# Fitting an antibody to a KTSC domain

The surface we are looking at belongs to a KTSC domain-containing protein from Eubacterium. It spans helices, strands and loops, mixing positively charged side chains with aromatic rings, and an antibody Fv covers it.

Here is the target: MSMHFVASTLVDSIGYHNGNLYIQFKSGNLYEYFNVPFRHYQGMLAAESVGKYYGRHIRGQYPRKKIAYSL

And our starting antibody: VH: EVQLVESGGGLVKPGGSLRLSCAASGFTFSDYDMHWVRQTPEKRLEWVATIQFEADGSYFPDSVKGRFTISRDNAKNSLYLQMNSLRAEDTAVYYCAREGVDEDTGYRYGMGVWGQGTTVTVSS VL: DIVMTQTPLSLSVTPGQPASISCKSSQRLEEEDGYIDLNWYLQKPGQSPQLLIYYVDKRHSGVPDRFSGSGSGTDFTLKISRVEAEDVGVYYCMQSSDWPYTFGGGTKVEIK

Backbone model:
């Protein structure tokens, strides 16, 4: 799965695979968001503020799971 | 000014049905998630339902799932709660609430603005 | 479900004195982005609940600065630095980190 870097103070990179959105936060946390419409992945890539897009459309809207970072 | 006004409460027998309404004004209704929260006679607060602004998604706790339905009519700035198969435990004041949004971050923070409530009494 | 436990159940406070209310969650509240979805509400006598604090420590618009929130993990606190007569009512914490959203049992604050 490919992760794409974004310009943001909150988010480092995002990915999309099998209907799930992946967000790598600058804090070091990686989260998988389940059953997120593809338009939101596109919206985050295109947003003037990735953090505001995340907060408005993703945060708290979809079930999610913290991913243990593979070493 | 944001205003939320609930109506439709009343006395109903167990097994009965009621439909609650919430009239919204002072904001762009279609841009916000909306909630129902109830307060029992013991003064406990219980979240009852949420309807999302972007999709037809709705969420319920197990205590009401399958019996309650939440809906909205954005053209009428109105939120509804259809309550079926009512039980004595559903006796409460029912509040309509708007999702809070932090303008700086865009983050949502749960029930930010509350209505005045409407009373539902389920009694045999 | 995340259980929110408040202590004490009631407080009787002399005007001008501080008050502190504890809220404990049954599990760590997630902070994927550094923000914890923990709110405090006040229900004054005869009124609906009103938001005081969101994200643990952010005061809602119009809330006096004598109200402050703190905490992390499972332990959260609301403090009132100098209690006034208008602060009487029942205080509730709430988490909206995971479904279902859950409230604490409430803390009644009275003036002595």
């Amino acid at each position: 799965m490919s992760m794409h870097f974004v310009a943001s103070t909150l988010v480092d990179s995002i990915g999309y695979h099998n209907g799930n959105l992946y967000i790598q936060f600058k804090s070091g946390n990686l989260y998988e968001y389940f059953n997120v419409p593809f338009r939101h992945y596109q919206g985050m890539l295109a947003a003037e503020s990735v953090g505001k897009y995340y907060g408005r459309h993703i945060r708290g809207q979809y079930p999610r799971k913290k991913i243990a970072y593979s070493l | 000014e944001v205003q939320l006004v609930e109506s439709g409460g009343g006395l109903v027998k167990p097994g009965g049905s009621l439909r609650l309404s919430c009239a919204a004004s002072g904001f762009t209704f279609s841009d916000y998630d909306m909630h129902w929260v109830r307060q029992t006679p013991e003064k406990r607060l219980e979240w009852v339902a949420t309807i999302q602004f972007e999709a037809d998604g709705s969420y319920f706790p197990d205590s009401v799932k399958g019996r309650f339905t939440i809906s909205r009519d954005n053209a009428k700035n109105s939120l509804y709660l259809q309550m079926n198969s009512l039980r004595a435990e559903d006796t409460a004041v029912y509040y309509c609430a708007r999702e809070g949004v932090d303008e700086d971050t865009g983050y949502r923070y749960g029930m930010g603005v509350w209505g005045q409530g409407t009373t539902v009494t389920v009694s045999s | 479900d995340i259980v929110m436990t408040q202590t004490p159940l009631s407080l009787s406070v002399t005007p001008g004195q501080p008050a502190s209310i504890s809220c404990k969650s049954s599990q760590r509240l997630e902070e994927e982005d550094g923000y914890i979805d923990l709110n405090w509400y006040l229900q004054k006598p005869g009124q609906s609940p009103q938001l005081l604090i969101y994200y643990v420590d952010k005061r809602h618009s119009g809330v006096p600065d004598r109200f402050s929130g703190s905490g992390s993990g499972t332990d959260f606190t609301l403090k009132i630095s100098r209690v006034e007569a208008e602060d009487v009512g029942v205080y509730y914490c709430m988490q909206s980190s995971d479904w279902p959203y859950t409230f604490g049992g409430g803390t009644k604050v009275e003036i002595k």

All structures and binding outcomes here are computational estimates, and none has been measured. Numbering runs sequentially along each chain, without an antibody scheme.

At the outset, the heavy-chain loops gather around target R56, H57 and Q61, while the light-chain loops face target Y31, R59 and R64. Each candidate is made from, and compared with, the best so far, which we call the working design.

## 1. Heavy-chain T105Q and light-chain Y55E

We begin with heavy-chain T105Q and light-chain Y55E, and the model finds this candidate less likely to bind. Both original residues only graze the target. The glutamine stays peripheral, while the glutamate loses touch with target R59. Hydrogen bonds elsewhere to target Q61 and R59 disappear, so the cost may be indirect.

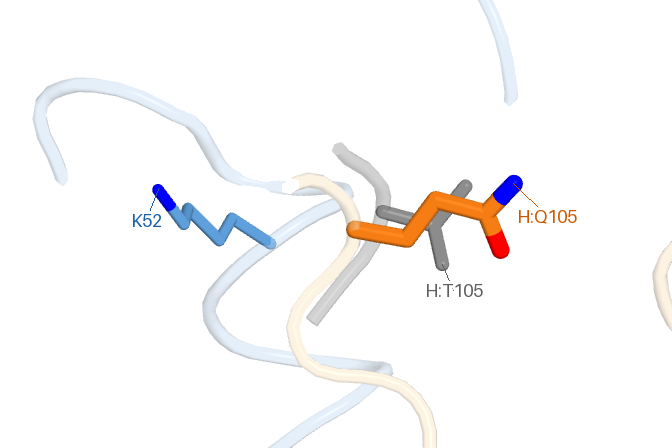
Heavy-chain T105Q beside target K52, with the old side chain gray, the new one orange and the target blue. The close-ups each come from a single predicted structure, whose polar contacts are dashed; the discussion ignores those that don't recur across predictions.

## 2. Heavy-chain Y107P and R108Q

Heavy-chain Y107P and R108Q, both in CDR-H3, lower the predicted chance of binding. Tyrosine lies against target Y54, G55 and R59, but proline reaches only G55. Glutamine removes a positive charge near target R56, yet gives up packing against R56 and Q61. The lost surface probably outweighs any relief from repulsion.

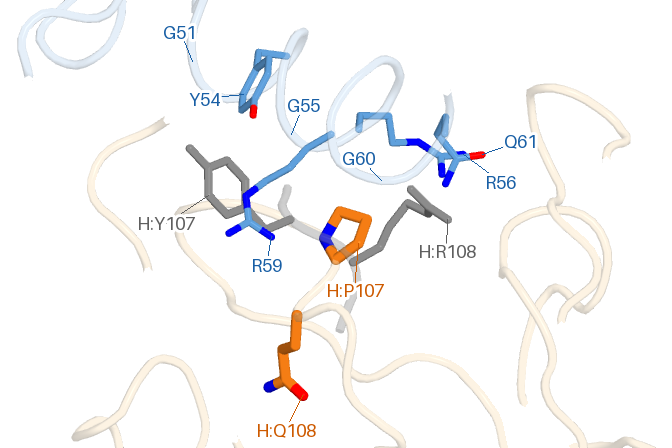
Heavy-chain Y107P and R108Q with target Y54, G55, R56, R59 and Q61.

## 3. Heavy-chain Q52N and light-chain H60E

With heavy-chain Q52N and light-chain H60E, binding is less likely by the model. The CDR-H2 glutamine hydrogen-bonds to both backbone and side chain of target Q61. Asparagine, one carbon shorter, apparently cannot reach. Light-chain position 60 makes no lasting contact in either form.

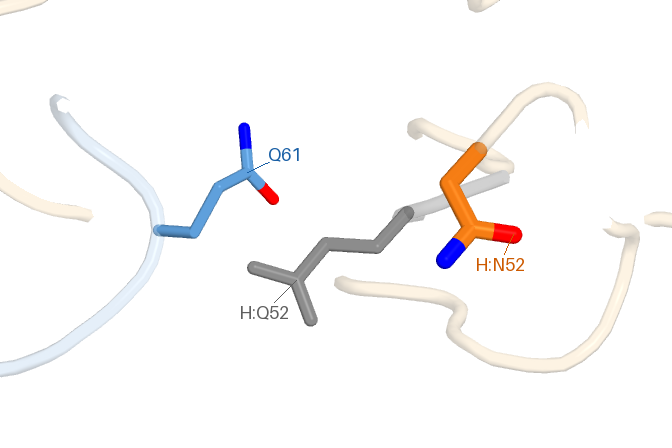
Heavy-chain Q52N next to target Q61.

## 4. Heavy-chain F53G and light-chain D33F

Now take heavy-chain F53G with light-chain D33F: the model rates it far less likely to bind. We remove a ring that rests on target R56 and an aspartate that forms a salt bridge with target R59. Either loss could matter, but the candidate cannot be placed reliably, so its new contacts are unknown.

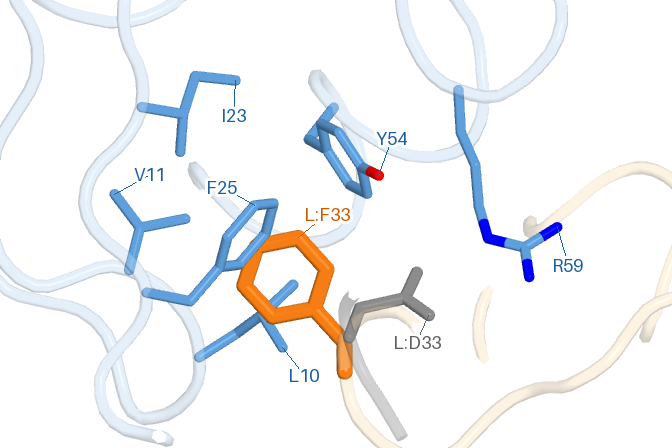
Light-chain D33F, laid onto the working design's pose, near target F25, Y54 and R59.

## 5. Heavy-chain G106L and Y107F

Heavy-chain G106L and Y107F give a candidate that is more likely to bind, by the model. Glycine's backbone hydrogen bond to target R56 gives way to leucine packing against target K52 and R56, whose long side chains offer greasy surface as well as charge. Phenylalanine keeps tyrosine's contacts and adds target L10.

Better hydrophobic contact plausibly explains the gain, though we cannot divide the credit. Both changes enter the working design.

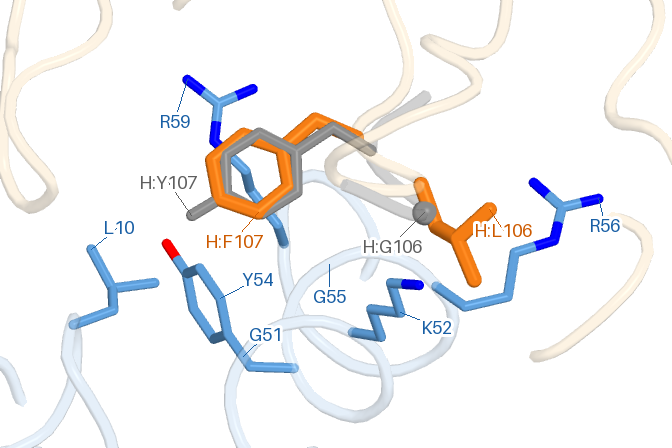
Heavy-chain G106L and Y107F among target L10, K52, Y54, R56 and R59.

## 6. Heavy-chain D33Y and light-chain Y35G

The modelled likelihood of binding falls sharply with heavy-chain D33Y and light-chain Y35G. The new tyrosine still hydrogen-bonds to target Q61, but the glycine loses a backbone bond to target R59. Heavy-chain E54 also lets go of target H40 and H57. Perhaps the bulky ring displaces CDR-H2 while glycine loosens CDR-L1.

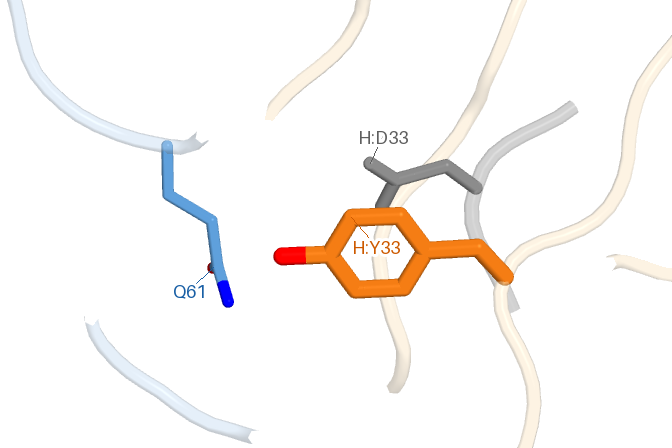
Heavy-chain D33Y beside target Q61.

## 7. Heavy-chain F107W and light-chain E32Y

Heavy-chain F107W plus light-chain E32Y is predicted to be far less likely to bind. Tryptophan preserves the ring's packing and adds a hydrogen bond to the backbone of target G51, so suspicion falls on the light chain. There, glutamate lies against target F25 and Y31, hydrogen-bonds to N29 and Y33, and pairs with R64. Tyrosine replaces that network with simple packing against target R59 and R64.

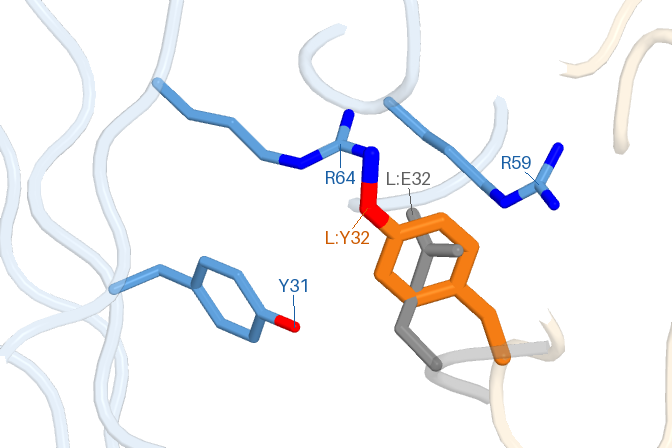
Light-chain E32Y with target Y31, R59 and R64, the earlier binder laid onto the new pose.

## 8. Heavy-chain E54H and F107V

Next come heavy-chain E54H and F107V, which make binding much less likely in the model. Histidine only brushes the site where glutamate forms a salt bridge with target R39 and hydrogen bonds with H40 and H57. Valine retains just target R59 from the phenylalanine's patch. Lost charge and lost packing may both contribute.

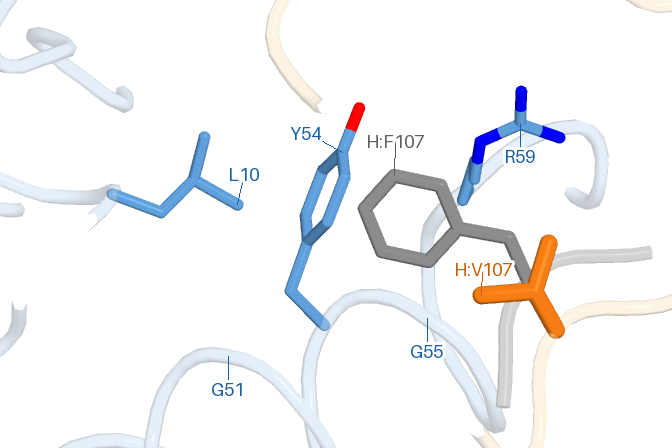
Heavy-chain F107V with target L10, Y54, G55 and R59.

## 9. Heavy-chain D33N and L106F

With heavy-chain D33N and L106F, the model judges the antibody more likely to bind. Asparagine keeps the hydrogen bond to target Q61, and phenylalanine rests on target K52 while giving up leucine's contact with R56.

Those contacts hardly explain the gain, which may arise nearby. Heavy-chain D31 and D56 gain salt bridges to target R39 or R56, with D31 taking over R56 from heavy-chain E99, and heavy-chain Q52 regains a bond to target Q61. We carry both changes into the working design.

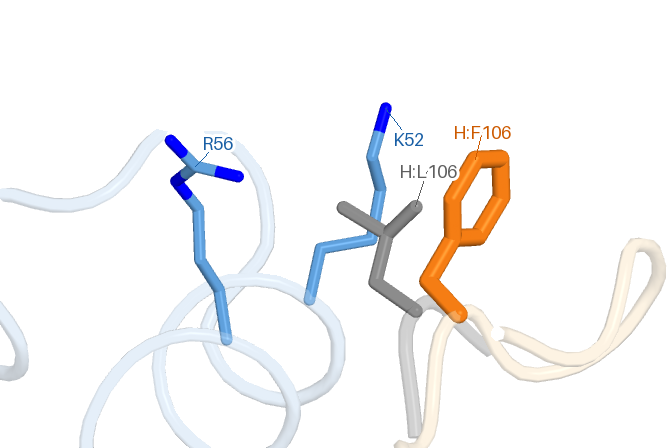
Heavy-chain L106F beside target K52 and R56.

## 10. Heavy-chain V101I and light-chain E32D

Heavy-chain V101I and light-chain E32D leave the candidate far less likely to bind, according to the model. Neither valine nor isoleucine holds a steady contact here. Aspartate keeps glutamate's charge and still touches target Y31, but loses F25, the Y33 hydrogen bond and the R64 salt bridge. Charge without reach seems insufficient.

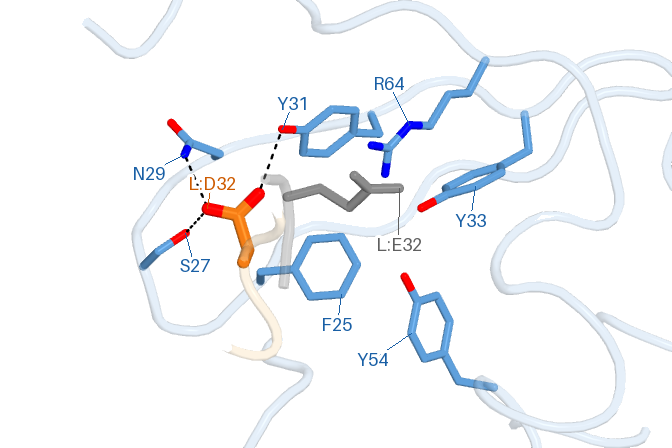
Light-chain E32D among target F25, Y31, Y33 and R64.

## 11. Light-chain D33F and D37R

Combine light-chain D33F with D37R, and predicted binding becomes far less likely. Both aspartates form salt bridges with target R59. Replacing them with a neutral ring and a positive charge could turn attraction into repulsion, although no dependable pose emerges to show it.

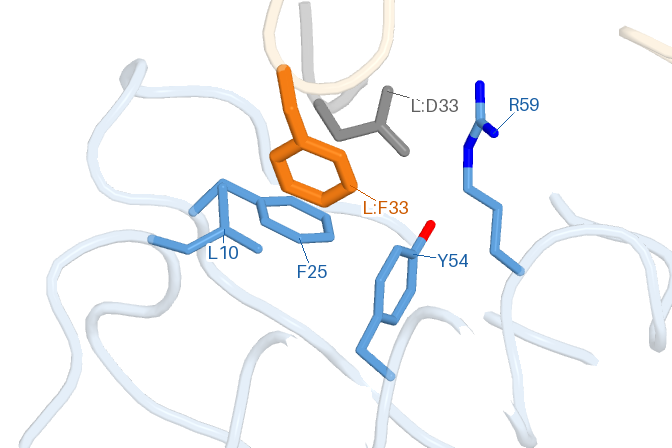
Light-chain D33F near target L10, F25, Y54 and R59.

## 12. Light-chain E32S and D57S

The candidate carrying light-chain E32S and D57S is less likely to bind, by the model. Position 57 has no stable target contact before or after. Serine at 32 keeps only target Y31, losing F25, Y33 and R64 just as aspartate does. Again, the missing glutamate is the likelier cause.

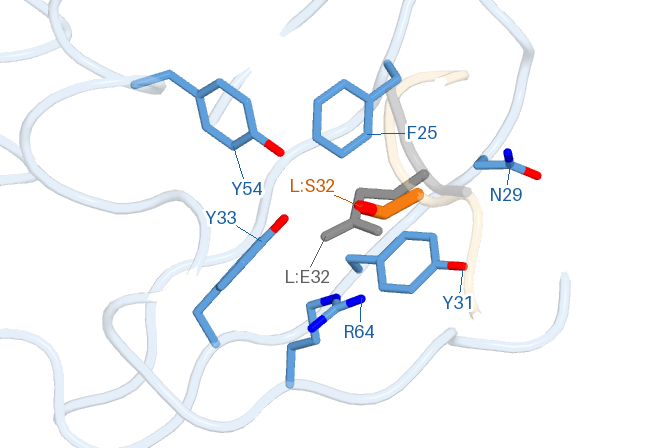
Light-chain E32S with target F25, Y31, Y33 and R64.

## 13. Light-chain E30L and E32W

Light-chain E30L and E32W bring a large drop in the computed chance of binding. Leucine abandons glutamate's contacts with target Y31 and R64. Tryptophan packs broadly against target F25, Y31, R59 and R64 and makes hydrogen bonds, but cannot form the R64 salt bridge. Extra contact apparently does not repay the removal of acids beside target arginines.

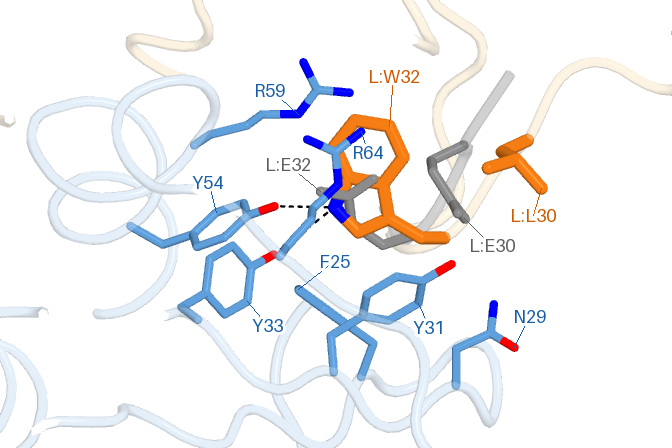
Light-chain E30L and E32W among target F25, Y31, R59 and R64.

## 14. Heavy-chain R108A and light-chain Y35N

For heavy-chain R108A with light-chain Y35N, the model says binding is less likely. Both positions keep their backbone bonds to target R59. Alanine relieves the like-charge encounter with target R56, but sacrifices arginine's hydrogen bond to that residue's backbone. That bond, or the light-chain ring, may be worth more than the relief.

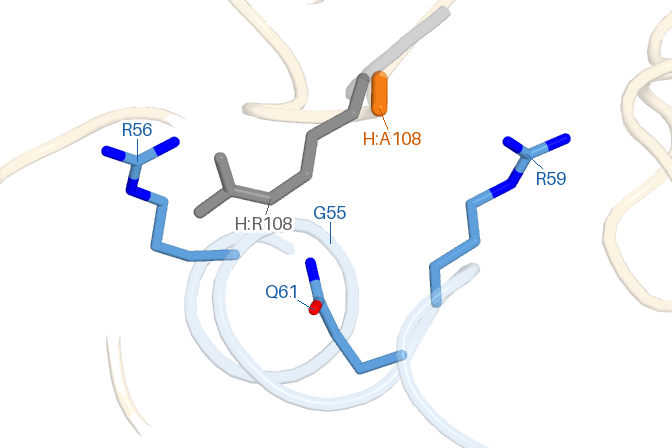
Heavy-chain R108A near target G55, R56, R59 and Q61.

## 15. Heavy-chain E54Y and light-chain S97W

Heavy-chain E54Y and light-chain S97W make the antibody much less likely to bind in the model. Tyrosine lies against target H40 and H57, without glutamate's hydrogen bonds to them or its salt bridge to R39. Tryptophan keeps the backbone bond to target R64 and adds packing, while light-chain E30 loses target Y31. Rings seem a poor exchange for these polar contacts.

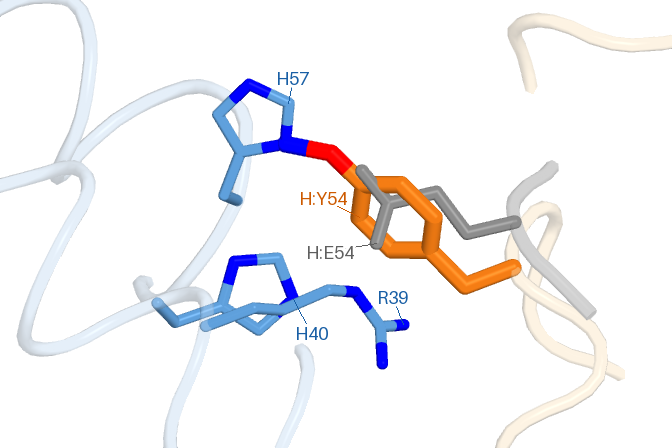
Heavy-chain E54Y facing target R39, H40 and H57.

## 16. Heavy-chain N33L and light-chain Y35A

Pairing heavy-chain N33L with light-chain Y35A reduces the predicted likelihood of binding. Leucine's side chain cannot hydrogen-bond to target Q61, and heavy-chain Q52 loses a bond there too. Alanine preserves the backbone bond to target R59, which points toward the heavy-chain change without isolating it.

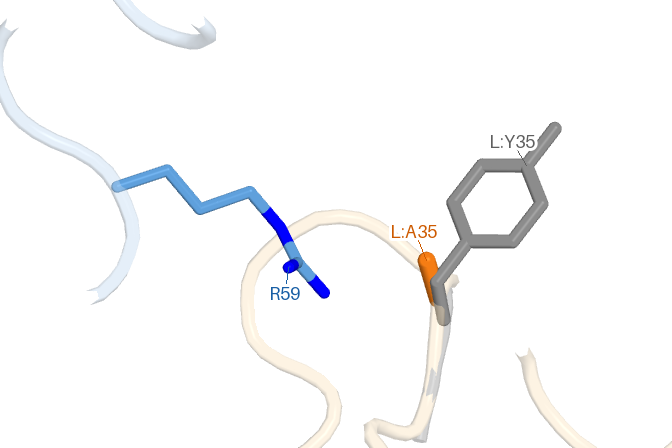
Light-chain Y35A beside target R59.

## What this target wants from a binder

The best design overall is candidate 9, which differs from the start by heavy-chain D33N, G106F and Y107F. By the model it is more likely to bind than the starting antibody, and its interface is predicted with moderate confidence.

Here is its sequence: VH: EVQLVESGGGLVKPGGSLRLSCAASGFTFSDYNMHWVRQTPEKRLEWVATIQFEADGSYFPDSVKGRFTISRDNAKNSLYLQMNSLRAEDTAVYYCAREGVDEDTFFRYGMGVWGQGTTVTVSS VL: DIVMTQTPLSLSVTPGQPASISCKSSQRLEEEDGYIDLNWYLQKPGQSPQLLIYYVDKRHSGVPDRFSGSGSGTDFTLKISRVEAEDVGVYYCMQSSDWPYTFGGGTKVEIK

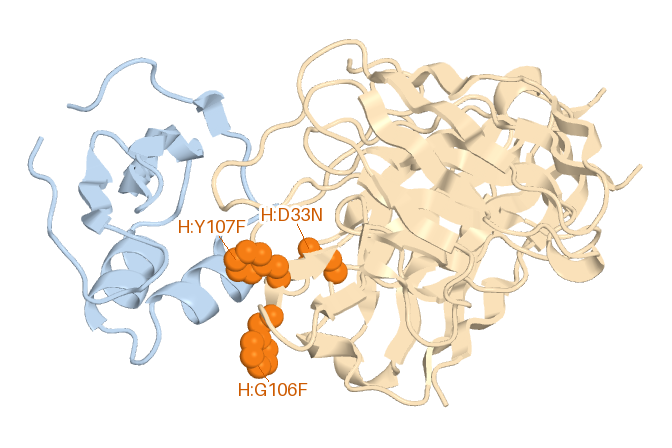
The whole final complex, with the target pale blue, the binder pale orange and side chains that differ from the start as orange spheres.

Because the changes come in pairs, our lessons about single positions are inferences. Above all, the predictions favor acids placed against the target's arginines: light-chain E32 at target R64, light-chain D33 and D37 at target R59, and heavy-chain E54 at target R39 and the neighboring histidines. The evidence is fullest for light-chain E32, where candidates with aspartate, serine, tyrosine or tryptophan all fare worse.

They also favor hydrophobic side chains at heavy-chain 106 and 107, with phenylalanines covering target K52, Y54, G55 and R59. Around target Q61 they favor the amides of heavy-chain N33 and Q52, and they support keeping heavy-chain R108 for its bond to the target backbone.

What they discourage is shortening side chains that reach polar partners, shrinking the ring at heavy-chain 107, and trading a salt bridge for aromatic bulk, even when the larger residue touches more of the target.